Designing a minibinder against TATA box-binding protein-like 1

The target was TATA box-binding protein-like 1: MDADSDVALDILITNVVCVFRTRCHLNLRKIALEGANVIYKRDVGKVLMKLRKPRITATIWSSGKIICTGATSEEEAKFGARRLARSLQKLGFQVIFTDFKVVNVLAVCNMPFEIRLPEFTKNNRPHASYEPELHPAVCYRIKSLRATLQIFSTGSITVTGPNVKAVATAVEQIYPFVFESRKEILSFTT

The starting binder was: GMTKEERLFPDLRSLLSQLPHTNLIIKITRQMMAGGREYERLKRWLNRLLAKQKSLEERIEAFMR

Computed backbone of the complex, before any changes:
């Protein structure tokens, strides 16, 4: 395998977090009583609402601030947020869909090889930090992308960043360095 | 209030980045435990990750209250 785009890196977006504001007060008890797929967390003052299409979970506060999670693309996240806003309109709230922003994109990329984490860490200071008594993964930070990667000895790599492009770029940049520390399977007939 | 929310939104953004990432790391750690090796070390890692998860959830809830 080489470090190029033809290496066929399979990057799976597992979660897109976004936020928006309704610009109106939301009666949480009314949402819990009249809404579908709702869990009212009265003790902490929020409502969890699940949409199925797209599959997202919204966390709703009475201030009208809303956090949506679970989308697997930025487009799906915005579409789901708009559909959530529409469902609140149908409950009678004077919703204005505003201040939408993708906050975070989370992805996984599984390498077809295991990784020698102590070697990787030594070769990639100061970007890489590894505390194996405390945490299973090497933490690798790419400041310019605002991306953080977690690298597991199994070859699993998780990455978070502000958008899909940053996440994809981070994986592409890390690939040659994890490849250099790959474990090779050796078989001896003795 | 609103002034608190406006002043502190960059901190909320950081929490909303860290929590889903921590959740995914927990999932991966549980998968490693199912492989059956290094159970005691994996359990220690998992306990630390669960404590971090709880802290992040509490901080988000406090921020949004």
């Amino acid at each position: 395998m080489d470090a190029d785009s033809d290496v066929a890196l399979d990057i799976l977006i597992t979660n897109v977090v976004c936020v928006f504001r309704t610009r109106c007060h939301l009666n949480l008890r009314k949402i819990a009583l009249e809404g579908a797929n709702v869990i009212y967390k009265r003790d902490v003052g929020k409502v969890l609402m699940k949409l199925r299409k797209p599959r997202i979970t919204a966390t709703i506060w009475s201030s009208g601030k809303i956090i949506c999670t679970g989308a697997t693309s930025e487009e799906e996240a915005k579409f789901g947020a708009r559909r959530l806003a529409r469902s609140l309109q149908k409950l009678g709230f004077q919703v204005i869909f505003t201040d939408f922003k993708v906050v975070n994109v989370l992805a996984v990329c599984n390498m077809p090889f295991e990784i020698r984490l102590p070697e990787f860490t030594k070769n990639n200071r100061p970007h890489a930090s590894y505390e194996p008594e405390l945490h299973p993964a090497v933490c690798y930070r790419i400041k310019s992308l605002r991306a953080t990667l977690q690298i597991f000895s199994t070859g699993s790599i998780t990455v978070t960043g502000p958008n899909v492009k940053a996440v994809a770029t981070a994986v592409e940049q890390i690939y040659p360095f994890v490849f250099e520390s790959r474990k090779e399977i050796l078989s001896f007939t003795t | 209030g609103m002034t608190k929310e406006e002043r502190l939104f960059p901190d909320l953004r950081s929490l909303l980045s860290q929590l889903p990432h921590t959740n995914l790391i927990i999932k991966i750690t549980r998968q490693m435990m199912a492989g059956g090796r290094e159970y005691e070390r994996l359990k220690r890692w998992l306990n630390r990750l669960l404590a971090k998860q709880k802290s992040l959830e509490e901080r988000i809830e406090a921020f949004m209250r």

All structures and binding outcomes here are computational predictions, not experimental observations.

Round 1 tried Arg65→Gln at the binder's C-terminus, where the arginine only grazed the target's Val44. Predicted binding after this change improved, making it the running best. The binder shifted: Gln65 formed a backbone-to-backbone hydrogen bond with Val44, and binder Glu5 and Phe9 settled against target Trp61. That repositioning may have mattered more than the glutamine side chain itself.

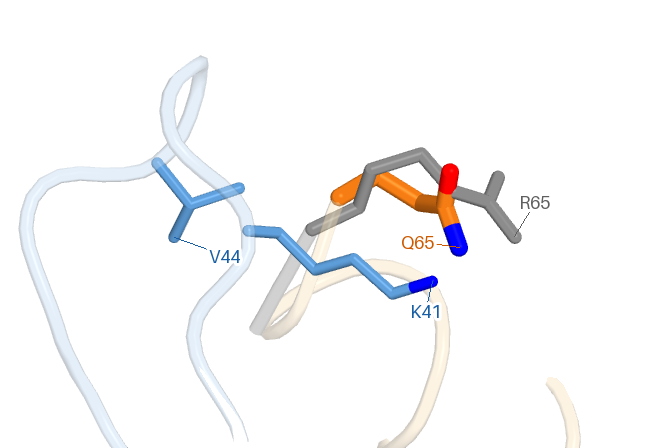
Arg65→Gln near target Lys41 and Val44, with the old binder overlaid on the new pose (old side chain gray, new orange, target residues blue). These views use one predicted model apiece and draw its polar contacts as dashes; a bond that most other predictions lack is treated as absent in the text.

Round 2 tried Phe9→Val/Arg48→Ser. In helix 1, Phe9 lay against target Val19, Trp61, Lys65 and Ile67; in helix 2, Arg48 hydrogen-bonded to the backbone of target Glu133 and Leu134. The predicted effect was weaker binding. In the shifted pose, Val9 had no lasting contact and Ser48 merely brushed Leu134. Either shortened side chain could have been responsible.

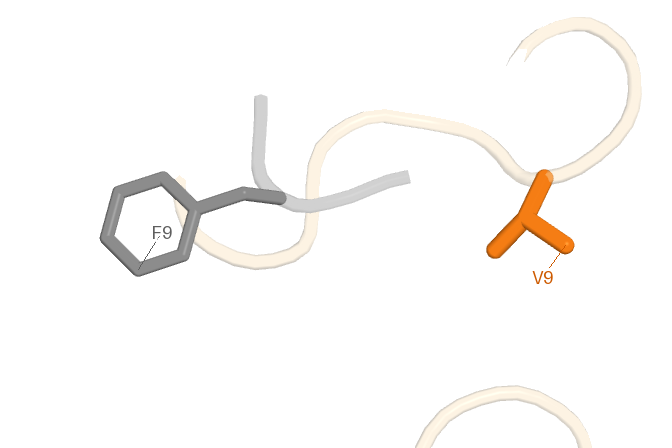
Phe9→Val, with the old binder overlaid on the new pose and no target residue near enough to draw.

Round 3 tried His21→Gln in helix 1. The histidine touched target Leu106 and Thr160 and hydrogen-bonded to Thr158. With this change, the binder was expected to bind worse. Gln21 added hydrogen bonds to the target backbone, but the binder moved and its Glu5 and Phe9 left target Trp61, which probably outweighed the local gain.

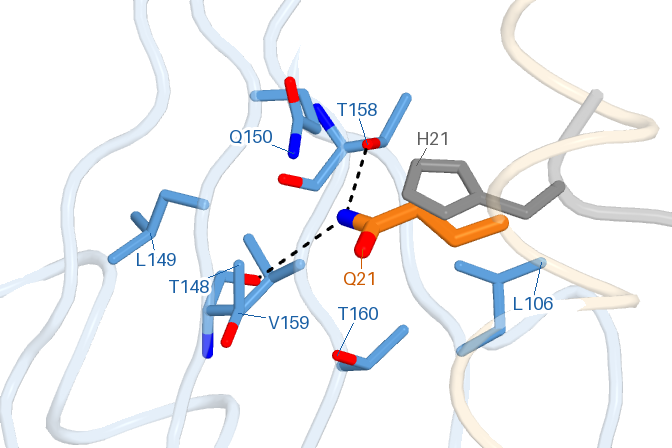
His21→Gln among target Leu106, Thr148, Gln150, Thr158 and Thr160.

Round 4 tried Phe9→Glu/Pro20→Met in helix 1. Phe9 covered the patch around target Trp61, and Pro20 rested on target Asn15. Computed binding afterward was sharply reduced. The pose shifted, with Met20 reaching target Val17 and Leu106 while Glu9 found no stable partner. A carboxylate plausibly suited that largely hydrophobic patch poorly, though replacing the proline may also have hurt.

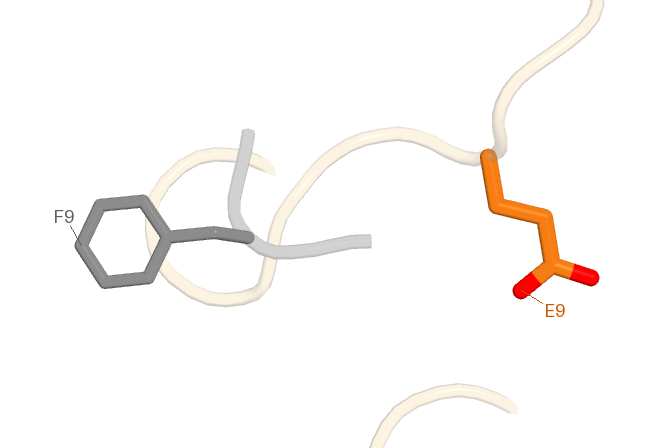
Phe9→Glu, with the old binder overlaid on the new pose and no target residue within drawing range.

Round 5 tried Ser17→Ile/His21→Lys in helix 1. Ser17 touched target Asn104, while His21 met target Leu106, Thr158 and Thr160. The modelled effect was stronger binding, and the pair joined the running best. Ile17 added target Val17, and Lys21 traded the Thr158 hydrogen bond for contact with target Gln150. Extra hydrophobic packing on the target's sheet may have helped, but neither change was tried alone.

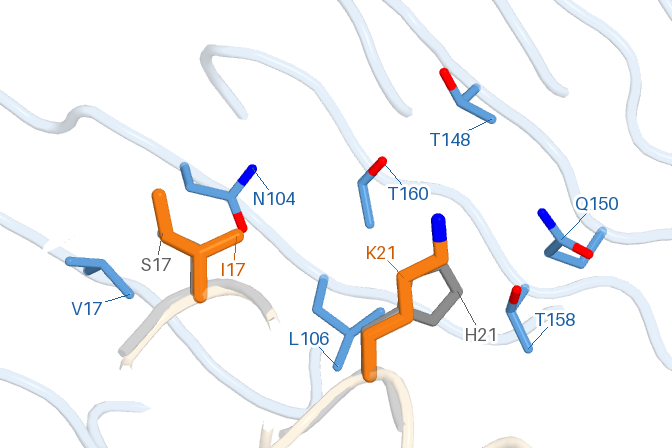
Ser17→Ile/His21→Lys with target Val17, Asn104, Leu106, Gln150 and Thr160.

Round 6 tried Lys21→Ser, where the lysine stretched across target Leu106, Gln150 and Thr160. With serine, the binder was predicted to bind about equally well, so Lys21 stayed. Ser21 kept only Leu106, suggesting that the lysine's length and charge were dispensable.

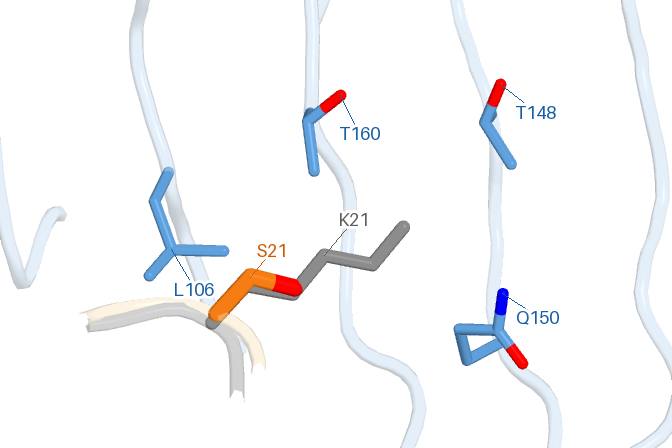
Lys21→Ser beside target Leu106, Thr148, Gln150 and Thr160.

Round 7 tried Thr29→Asp/Gln65→Glu. Thr29, in helix 1, skimmed target Pro136 and Phe152, and Gln65 lightly touched target Arg42 and Val44. Predicted binding after these changes fell steeply. The variant could not be placed reliably on the target, leaving no contacts to interpret. A charge beside the nonpolar Pro136 and Phe152 was one possible cause, but the two acids' effects could not be separated.

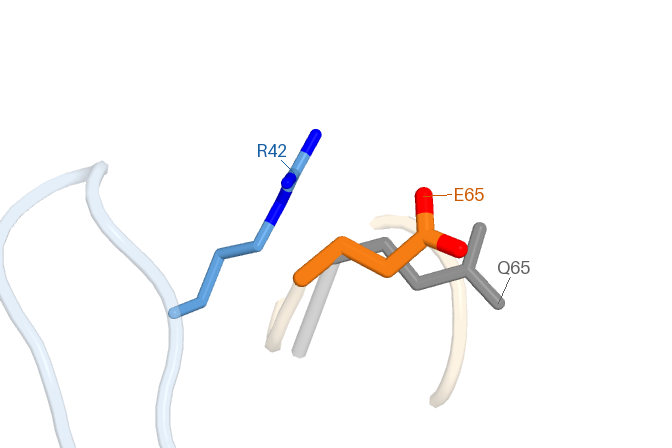
Gln65→Glu near target Arg42, with the variant overlaid on the earlier design's pose.

Round 8 tried Ile28→Met in helix 1, where the isoleucine sat against target Phe152 and Ser156. The expected effect was neither stronger nor weaker binding, and the change was not kept. Met28 also reached target Val108 and Thr158, apparently without net benefit.

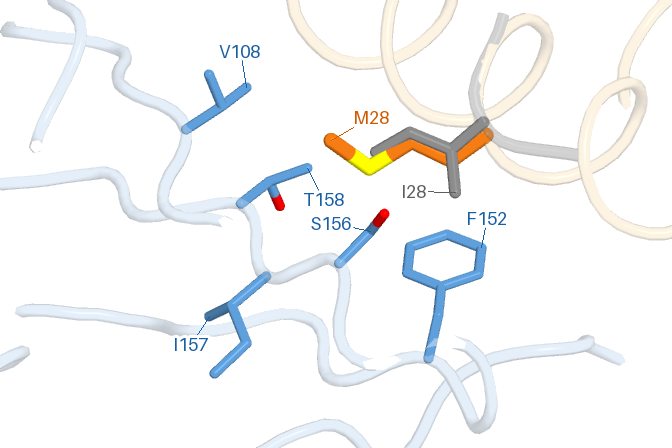
Ile28→Met with target Val108, Phe152, Ser156 and Thr158.

Round 9 tried Ile28→Phe, again replacing the side chain on target Phe152 and Ser156. With this change, the binder was computed to bind about as well, and Ile28 remained. The ring reached the same additional residues as methionine, so isoleucine probably already supplied the useful hydrophobic cover.

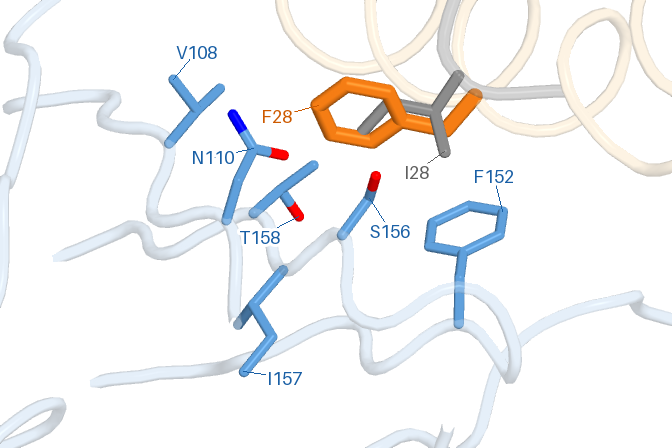
Ile28→Phe with target Val108, Asn110, Phe152, Ser156 and Thr158.

Round 10 tried Glu5→Met/Ile17→Pro in helix 1. Glu5 leaned on target Trp61, hydrogen-bonded to Ser63 and formed a salt bridge with target Lys65; Ile17 touched target Val17 and Asn104. Modelled binding afterward was reduced. Met5 touched target Val44 and made a backbone hydrogen bond to Trp61, but lost the glutamate's polar links. Pro17 kept the same neighbors, although proline can strain a helix. Either could have explained the drop.

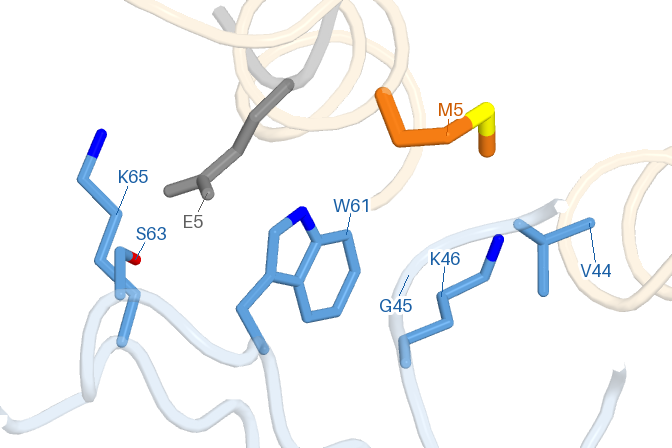
Glu5→Met near target Val44, Trp61, Ser63 and Lys65.

Round 11 tried Arg13→Ile/Trp45→Asn. Arg13, in helix 1, touched target Val103. Trp45, in helix 2, covered target Pro132, Leu134, His135 and Pro136 and hydrogen-bonded to the Pro132 backbone. The predicted effect was stronger binding, and both changes entered the running best. Ile13 nestled against target Val19 and Ile67, Asn45 preserved the hydrogen bond, and binder Arg41 also bonded to Pro132. The gain may have come from a better hydrophobic match on the sheet, a better fit at the loop, or both.

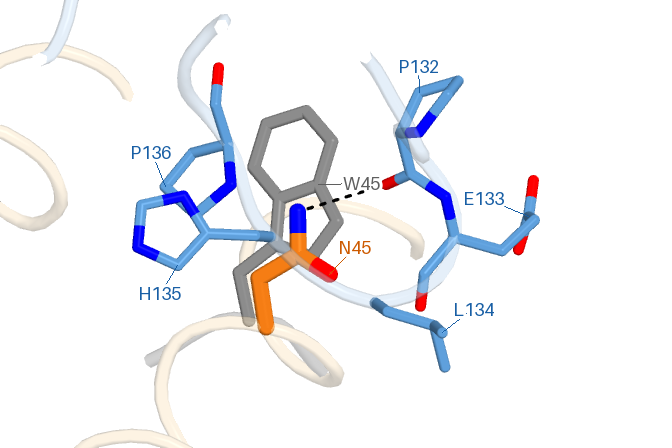
Trp45→Asn beside the target loop from Pro132 to Pro136.

Round 12 tried Leu16→Lys in helix 1, where the leucine lay on target Ile67 and Thr69. With this change, the binder was expected to bind far worse. Lys16 held no consistent contact, the pose moved, and binder Glu5 lost its hydrogen bond to target Ser63. Burying a charge against Ile67 was probably too costly.

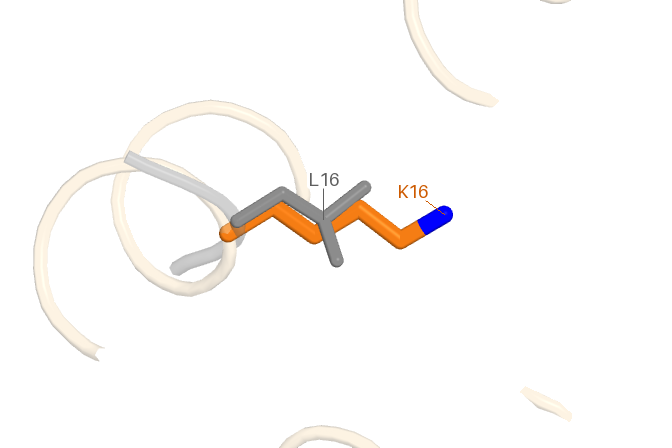
Leu16→Lys, with the old binder overlaid on the new pose and no target residue close enough to show.

Round 13 tried Glu61→Gln/Gln65→Trp. The binder's Glu61, in helix 2, had no regular target partner, and Gln65 grazed target Val44. Computed binding afterward was essentially unchanged, and the running best stood. Gln61 remained unengaged and Trp65 only brushed target Arg42, suggesting that these side chains contributed little directly.

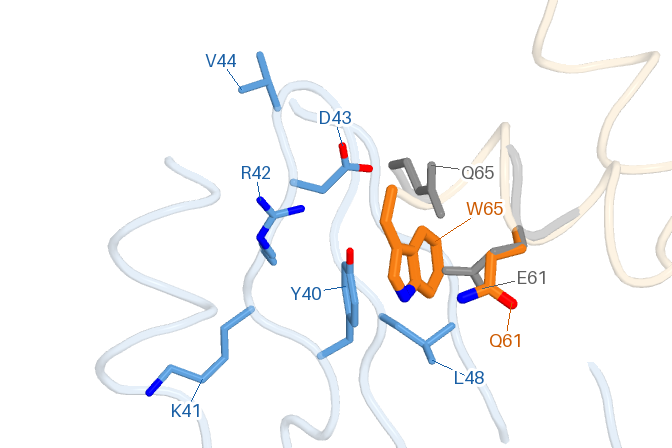
Glu61→Gln/Gln65→Trp near target Lys41, Arg42, Val44 and Leu48.

Round 14 tried Ile13→Leu/Leu16→Ile. Both old residues touched target Ile67, with Ile13 also on target Val19 and Leu16 on target Thr69. The modelled effect was neither stronger nor weaker binding, so neither change was kept. Leu13 exchanged Val19 for target Val103, and Ile16 added target Val17. Hydrophobic character seemed to matter more here than exact branching.

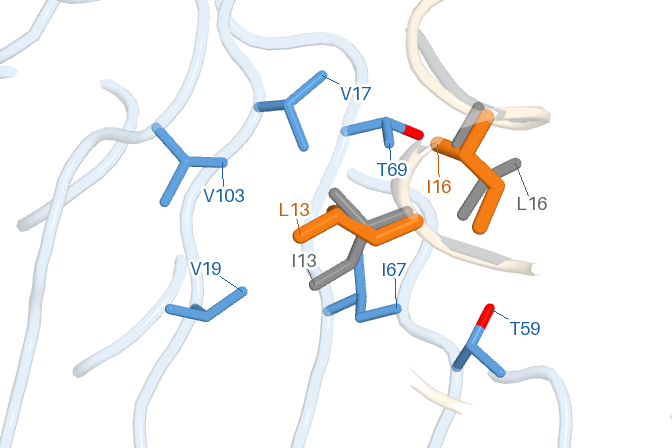
Ile13→Leu/Leu16→Ile with target Val17, Val19, Ile67, Thr69 and Val103.

Round 15 tried Glu5→Pro/Ile25→Leu in helix 1. Glu5 engaged target Trp61 and Ser63, and Ile25 sat among target His135, Gln150 and Phe152. With this pair, the binder was predicted to bind worse. Pro5 made a backbone hydrogen bond to Trp61 but none to Ser63, and Leu25 no longer reached His135. Either loss might have accounted for the result.

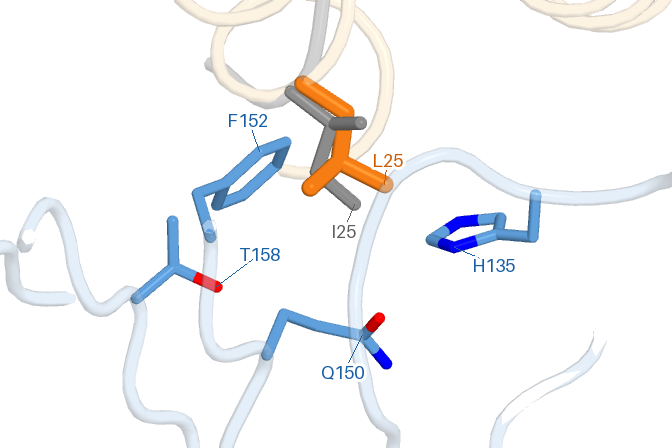
Ile25→Leu with target His135, Gln150, Phe152 and Thr158.

Round 16 tried Glu6→Val/Met64→Tyr. Glu6, in helix 1, scarcely met target Lys65, and Met64, in helix 2, rested on target Lys46. Predicted binding afterward was about the same, and the pair was not kept. Val6 had no persistent contact, while Tyr64 lay against target Leu48 and hydrogen-bonded to Thr59. Packing lost by binder Leu16 and Ile17 may have offset that gain.

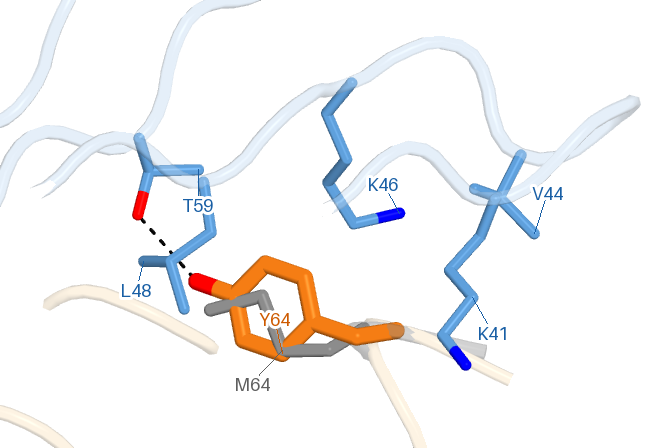
Met64→Tyr near target Lys46, Leu48 and Thr59.

The best design overall came from round 11, carried Arg13→Ile/Ser17→Ile/His21→Lys/Trp45→Asn/Arg65→Gln, and was predicted to bind far better than the start, with a confidently modelled interface: GMTKEERLFPDLISLLIQLPKTNLIIKITRQMMAGGREYERLKRNLNRLLAKQKSLEERIEAFMQ

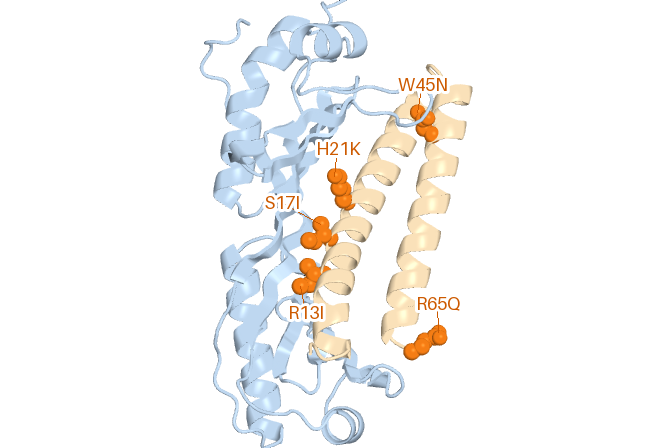
The final complex, with the target pale blue, the binder pale orange and side chains that differ from the start as orange spheres.

Overall, the predictions favored a hydrophobic face of helix 1 laid along the target's sheet. That meant Phe9 against target Trp61, aliphatic side chains at binder positions 12, 13, 16 and 17 around target Val17, Val19 and Ile67, and binder Leu24, Ile25 and Ile28 around target Leu106 and Phe152. The clearest single-change evidence was for a nonpolar residue at position 16. Position 28 accepted isoleucine, methionine or phenylalanine, and position 21 took lysine or serine in the presence of Ile17.

At the edges, the favored design used polar side chains: Glu5 hydrogen-bonded to target Ser63, and Arg41, Arg44, Asn45 and Arg48 lined the target loop from Pro132 to Pro136. At binder position 65, glutamine was preferred to arginine. The predictions argued against lysine at 16 and against glutamine in place of His21. Less directly, because the changes came in pairs, they also disfavored a small or acidic residue at 9, acids at 29 and 65 together, and replacing Glu5. Extra contacts alone did not reliably improve predicted binding, and several poorer variants shared a loss of packing against target Trp61.